Scientist: The target is monooxygenase YcnE, from unclassified Methanosarcinaceae: MFIVLAQFKIKPGTKDEFIRLAGPLVMGSRAEVGCLSYELFESTERENVLIIVEKWIDRAVFENHVATAHFEIFGKTAGPLLIEERDVRMYPAYEECQ

The starting nanobody, numbered sequentially: QVQLVESGGGLVQAGGSLRLSCAASGRTSGIKHSGWFRQAQGKEREFVATITSSGGSTYYTNSVKGRFTISRDDATNTVYLQMNSLKPEDTAIYYCAAAYWRIPLSGITDNNFLYWGQGTQVTVSS

Predicted complex (target, then binder):
Amino acid sequence: MFIVLAQFKIKPGTKDEFIRLAGPLVMGSRAEVGCLSYELFESTERENVLIIVEKWIDRAVFENHVATAHFEIFGKTAGPLLIEERDVRMYPAYEECQ
Amino acid sequence: QVQLVESGGGLVQAGGSLRLSCAASGRTSGIKHSGWFRQAQGKEREFVATITSSGGSTYYTNSVKGRFTISRDDATNTVYLQMNSLKPEDTAIYYCAAAYWRIPLSGITDNNFLYWGQGTQVTVSS
């Protein structure tokens, strides 16, 4: 399993627009082969901080994801709403044996 | 897909210089950020330097500022690390890395980068 955490810090007053721009990204990503989950969350403690928690079958599937139109379009359209570059962290993960 | 191949490592005396190269192939037009990491024996891999594809903005870890210079050549899809005034503490395997997004400068770690080279050994003798 390949886990990705993408954190976004957005300009005050832009949250509704950011969430609207993320809609096609979330829907398109969930439809990709090998997407196990793709969810956008808001921080309850830090205003204007959001995170996407992504689970992919493996790294190769995530490499296909970053080549998609919905990934590229979101980067271009949401970029101006950010106060800094998005913080994307990738974690190869293995489930523990029970 | 992107493949990265490092070259230019070797054995050098303290105070000497080396130039590392990282040749990128495949879907290189999507690369937004490139960098160098290093891993000394028995230690965690650590950040050395980064450069953006657009604008050529550079950032360095404190221990290499003024000694190392990262640069890029768009025509050959190659990123360079010029290492001057080398010290024994610079001895490590040096890895090239790349991402399809720009990376924030605070807290840069290896899990920010999607693509990696195989590494090239740099050994600095005292």

Every structure and outcome here is a computed prediction, not a laboratory measurement.

The first mutant has leucine in place of Arg102, histidine in place of Pro104 and proline in place of Leu114, all in CDR3. On the target, Arg102 salt-bridges Glu85, Pro104 touches Glu85, Arg86 and Asp87, and Leu114 contacts Arg59, Phe62, Glu63 and Met90. Which way does binding move?

Colleague: Predicted binding drops sharply. His104 hydrogen-bonds to Glu85's backbone, but the salt bridge disappears and Pro114 misses Phe62 and Glu63. Either loss could matter.

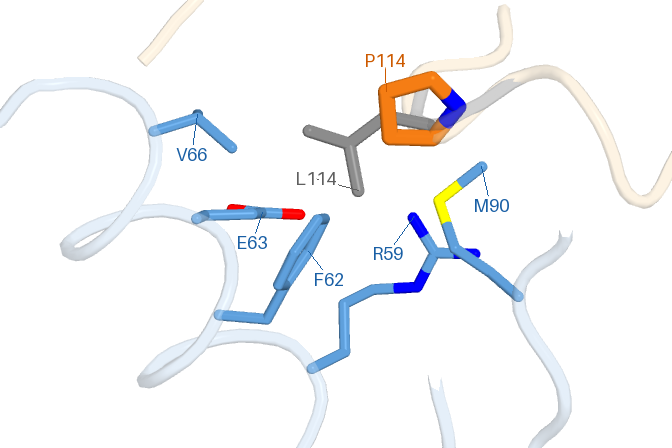
Proline in place of Leu114 near Phe62, Glu63 and Met90, with the old side chain gray, the new orange and target residues blue. The close-ups each come from a single predicted structure, whose polar contacts are dashed; the text follows the consensus of the predictions, so the two can differ.

Scientist: How does isoleucine in place of Tyr100, which rests against the target's Val66, affect recognition?

Colleague: Predicted recognition improves, making this the parent. Ile100 keeps that contact, and the binder's Asn111 gains a hydrogen bond to Met90's backbone. A smaller aliphatic side chain may fit better against valine.

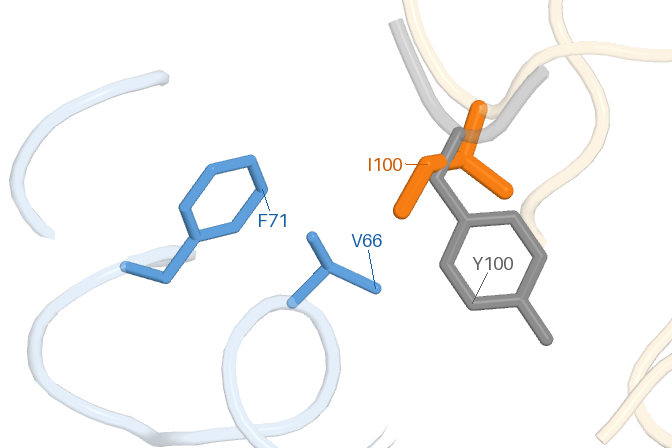
Isoleucine in place of Tyr100, near Val66 and Phe71.

Scientist: Take phenylalanine in place of Trp101, leucine in place of Arg102 and asparagine in place of Ser106. Trp101 touches the target's Phe62, Phe71, Val88 and Met90, Arg102 touches Glu85, and Ser106 grazes Arg89. How would that fare?

Colleague: Likely worse than the parent. Phe101 adds Val66 and Arg86 but loses Met90, Leu102 still meets Glu85, and Asn106 makes no lasting contact. The smaller ring may cover this hydrophobic patch less well.

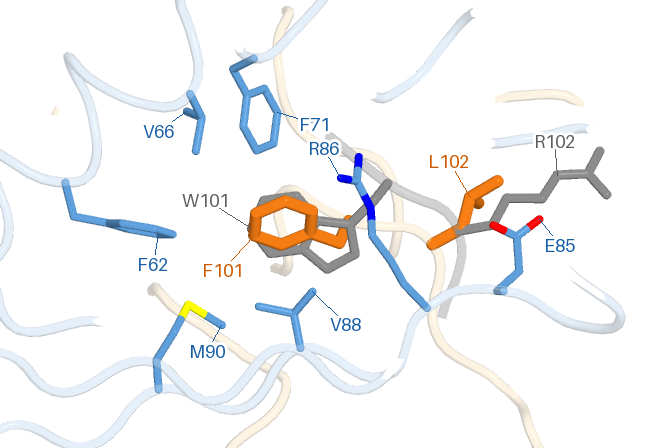
Phenylalanine in place of Trp101 and leucine in place of Arg102, near Phe62, Glu85 and Met90.

Scientist: What happens with isoleucine in place of that same Trp101, plus glutamate in place of Gly107, whose backbone hydrogen-bonds to the target's Arg89?

Colleague: Binding probably deteriorates. Ile101 also misses Met90, while Glu107 salt-bridges Arg89 but approaches the target's negative Asp87. Poorer packing or repulsion could be responsible.

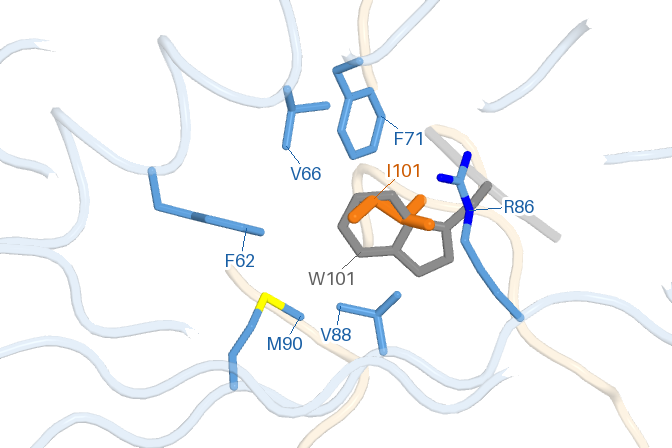
Isoleucine in place of Trp101, near Phe62, Phe71 and Met90.

Scientist: Does it hurt to put valine in place of Ala99, which has no stable contact, and glutamine in place of Asn112, which hydrogen-bonds to the target's Asp87 and Val88?

Colleague: No, it is predicted to help, and this becomes the parent. Val99 stays off the target, and Gln112 trades those bonds for packing against Arg89. The binder's Trp101 gains Val66 and Arg86, and Asn111 hydrogen-bonds to Arg89, so the loop may settle better overall.

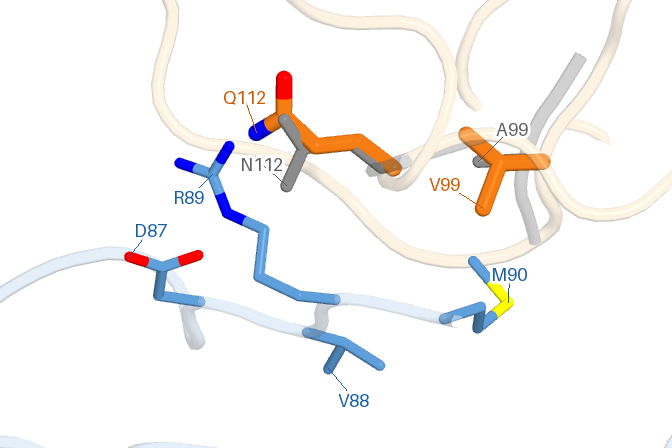
Glutamine in place of Asn112 and valine in place of Ala99, with Asp87, Val88 and Arg89.

Scientist: Consider proline in place of Arg102, phenylalanine in place of Asn111 and phenylalanine in place of Tyr115. Arg102 touches the target's Glu85, Asn111 hydrogen-bonds to Arg89, Met90 and Tyr91, and Tyr115 touches Glu63. Does that undermine the parent?

Colleague: Yes, severely, in the prediction. Pro102 and Phe115 keep their partners. Phe111 retains backbone pairing with Met90 but loses the bonds to Arg89 and Tyr91, plausibly because it lacks an amide side chain.

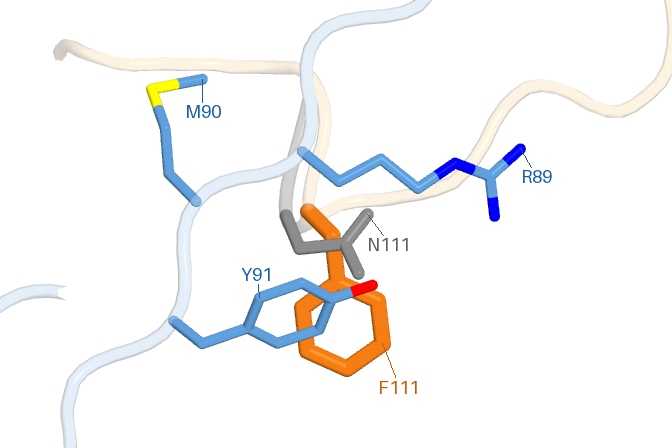
Phenylalanine in place of Asn111, near Arg89, Met90 and Tyr91.

Scientist: Next are isoleucine in place of CDR1's Arg27, aspartate in place of Trp101 and leucine in place of Ile103. Arg27 salt-bridges the target's Glu72, Trp101 covers the hydrophobic patch, and Ile103 skims Glu85 and Arg86. Which direction?

Colleague: Steeply downward for modelled binding. Ile27 and Asp101 both lose contact. Leu103 reaches Phe62 and Val88, but apparently cannot replace the large ring and the salt bridge.

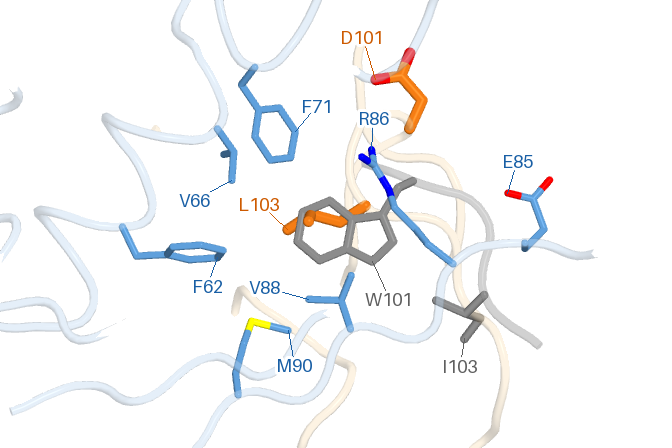
Aspartate in place of Trp101 and leucine in place of Ile103, near Phe62 and Val88.

Scientist: How does recognition respond to proline in place of Ile100, against the target's Val66, and glutamate in place of Asp110, which has no regular partner?

Colleague: It looks essentially the same in the prediction, so the parent stays. Pro100 still touches Val66 and Glu110 remains unengaged. Either compact nonpolar residue seems adequate at 100.

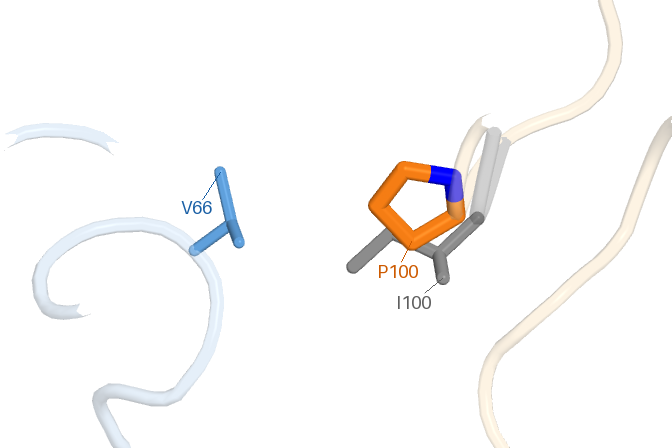
Proline in place of Ile100, beside Val66.

Scientist: How would arginine in place of Gly30, a CDR1 residue without lasting contact, compare?

Colleague: Likely on par, and it isn't kept. Arg30 salt-bridges the target's Glu72 and hydrogen-bonds to Val66's backbone. Extra contacts need not pay, perhaps because immobilising a flexible, hydrated side chain has a cost.

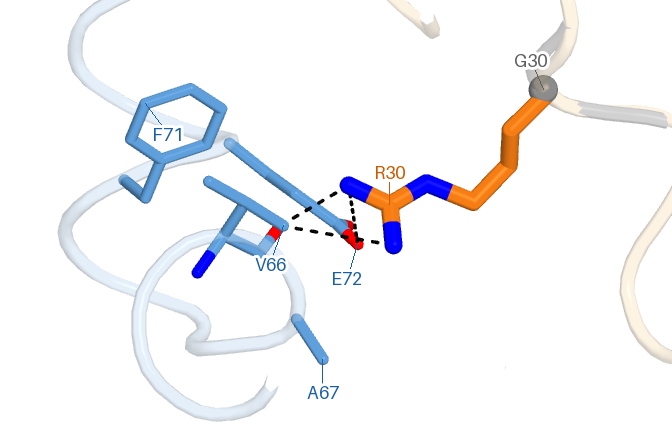
Arginine in place of Gly30, near Val66 and Glu72.

Scientist: What happens with glutamate in place of Ile103, which only brushes the target's Glu85 and Arg86?

Colleague: Binding probably weakens. Glu103 touches Val88 but sits near Asp87, and the binder's Asn111 loses its bond to Arg89. Repulsion between the acids is a likely cause.

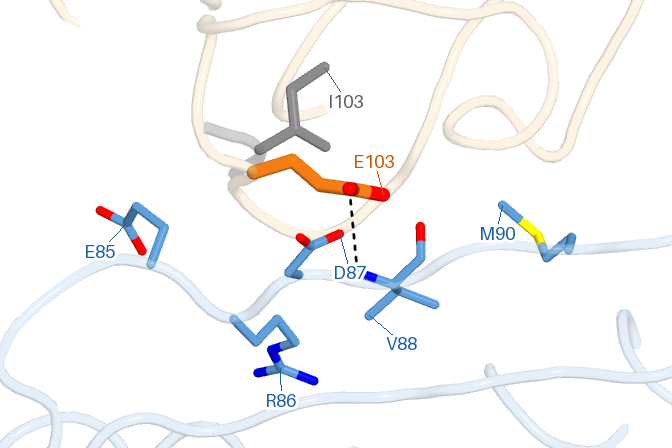
Glutamate in place of Ile103, near Asp87 and Val88.

Scientist: Does it hurt to combine alanine in place of Gly30, lysine in place of CDR2's Ser54 and proline in place of Ile100? Only Ile100 steadily touches the target, at Val66.

Colleague: No, predicted binding improves, and this is the new parent. Pro100 keeps Val66, while Ala30 and Lys54 remain unengaged. The contacts don't explain the gain.

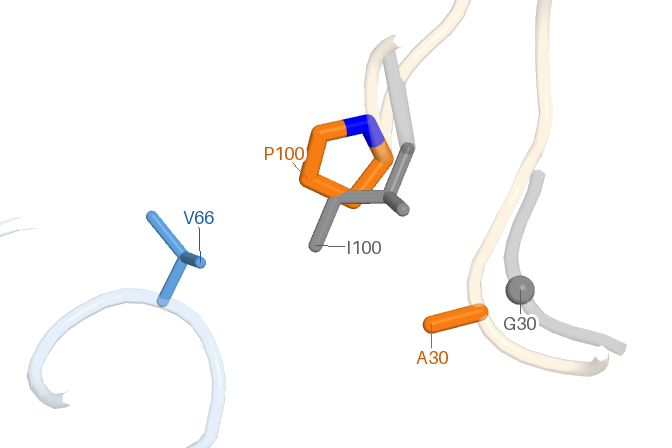
Proline in place of Ile100 and alanine in place of Gly30, with Val66.

Scientist: Take lysine in place of Arg27, threonine in place of Ser106 and tyrosine in place of Phe113. Arg27 touches the target's Ala67 and salt-bridges Glu72, Ser106 grazes Arg89, and Phe113 skims Arg59 and Met90. Does that undermine the parent?

Colleague: Yes, it is predicted to. Lys27 loses the salt bridge and hardly reaches Ala67, Thr106 disengages, and Tyr113 changes little. Arginine's reach may matter beyond its charge.

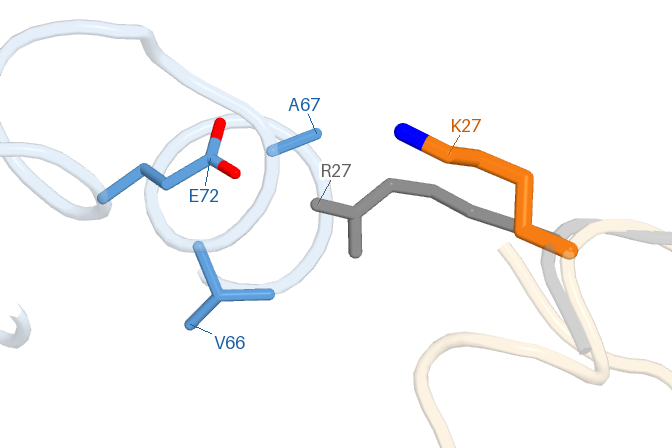
Lysine in place of Arg27, near Ala67 and Glu72.

Scientist: Which way does binding go with aspartate in place of Thr109, which hydrogen-bonds to the target's Arg89, and isoleucine in place of Tyr115, which touches Glu63?

Colleague: Far downward, by prediction. Both new residues lose contact and the binder shifts, releasing Val66 and Ala67 while gaining contacts around Glu84 to Arg86. The original pair may help hold its orientation.

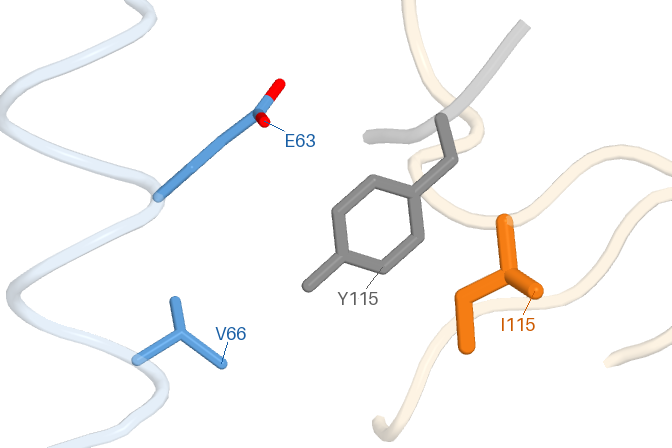
Isoleucine in place of Tyr115, with Glu63 and Val66.

Scientist: What about recognition with leucine in place of Asn111, tyrosine in place of Phe113 and histidine in place of Leu114? Asn111 bonds to the target's Arg89, Met90 and Tyr91, Phe113 is marginal, and Leu114 contacts Arg59, Phe62, Glu63 and Met90.

Colleague: Predicted recognition suffers badly. No reliable binding arrangement emerges, so new contacts can't be read. Altering a polar anchor and a hydrophobic one together may be too much.

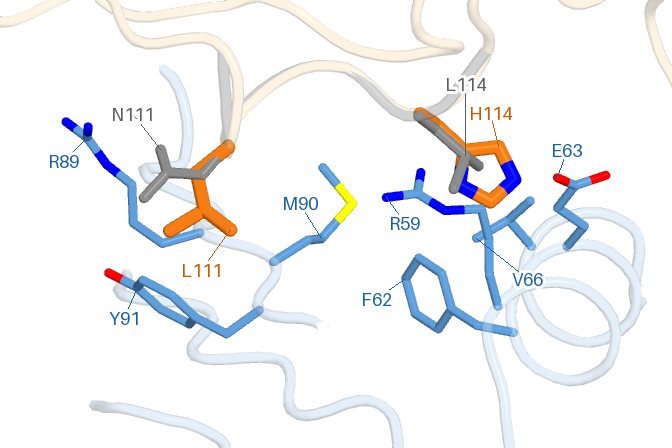
Leucine in place of Asn111 and histidine in place of Leu114, overlaid on the parent's pose near Phe62, Arg89 and Met90.

Scientist: How would tyrosine in place of Trp101, leucine in place of Pro104 and leucine in place of Phe113 fare? Trp101 covers the hydrophobic patch, Pro104 touches the target's Asp87, and Phe113 makes only glancing contact.

Colleague: Likely much worse, again without a trustworthy placement. Shrinking the ring or losing proline's rigidity could contribute, but the edits can't be separated.

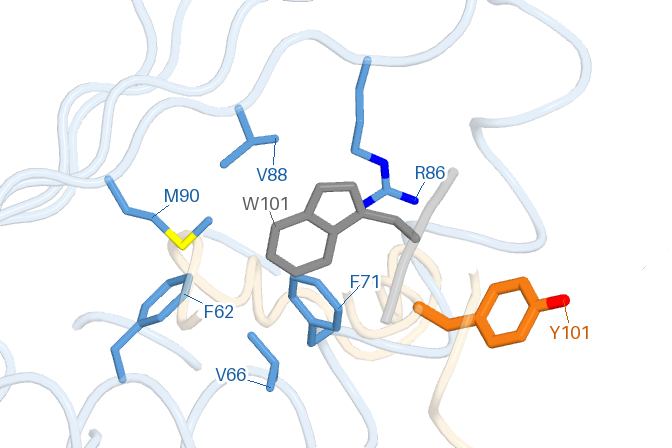
Tyrosine in place of Trp101, overlaid on the parent's pose near Phe62, Phe71 and Met90.

Scientist: What happens with just valine in place of Phe113, which skims the target's Arg59 and Met90?

Colleague: Binding probably declines. Val113's backbone hydrogen-bonds to Arg59, yet the binder's Pro104 leaves Asp87. Phenylalanine may support the loop's shape despite its scant target contact.

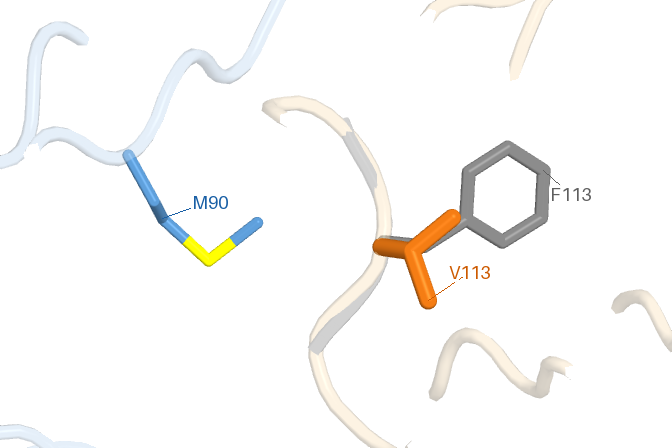
Valine in place of Phe113, near Met90.

Scientist: Does it hurt to combine valine in place of Phe113 with asparagine in place of Pro104, beside the target's Asp87, and isoleucine in place of Asn111, bonded to Arg89, Met90 and Tyr91?

Colleague: Yes, predicted binding falls heavily. Val113 again bonds to Arg59, Asn104 only grazes Glu84 and Glu85, and Ile111 keeps backbone pairing but loses the bonds to Arg89 and Tyr91. The binder's Thr109 and Gln112 also release Arg89, suggesting this network works as a unit.

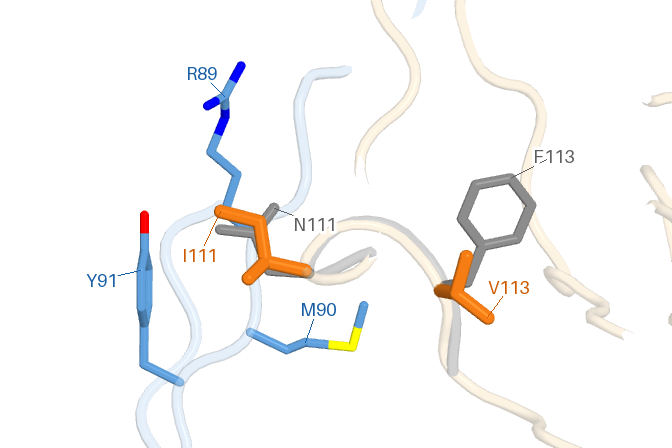
Isoleucine in place of Asn111 and valine in place of Phe113, with Arg89, Met90 and Tyr91.

Scientist: Which design is best overall?

Colleague: The one carrying Ala30, Lys54, Val99, Pro100 and Gln112, predicted to bind far better than the start, with a confidently modelled interface: QVQLVESGGGLVQAGGSLRLSCAASGRTSAIKHSGWFRQAQGKEREFVATITSKGGSTYYTNSVKGRFTISRDDATNTVYLQMNSLKPEDTAIYYCAAVPWRIPLSGITDNQFLYWGQGTQVTVSS

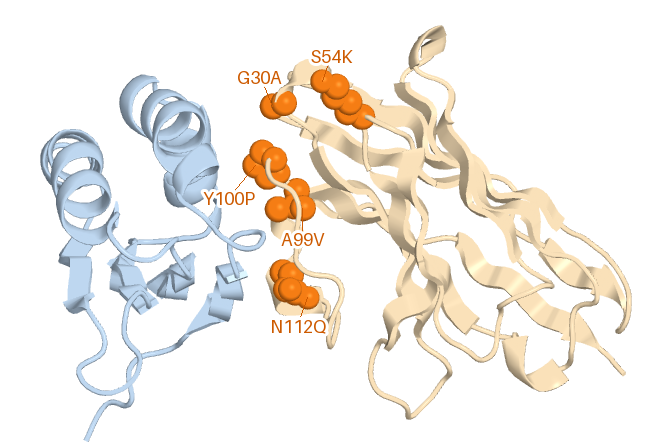
The final complex, target pale blue and binder pale orange, with changed side chains as orange spheres.

Scientist: What does this target want from a binder?

Colleague: The predictions favor a large aromatic, Trp101, across the target's Phe62, Val66, Phe71, Val88 and Met90, supported by Leu114 and a compact nonpolar residue at 100. Along the target's strand from Arg89 to Tyr91, they favor neutral polar side chains: Thr109, Asn111 and Gln112. Arg27 and Arg102 pair with the target's Glu72 and Glu85, while Pro104 meets Asp87 and Tyr115 meets Glu63.

They disfavor acids near the target's Asp87 and shrinking the binder's Phe113 to valine. Smaller residues at 101 and hydrophobic ones at 111 also look best avoided, though those appear only alongside other edits.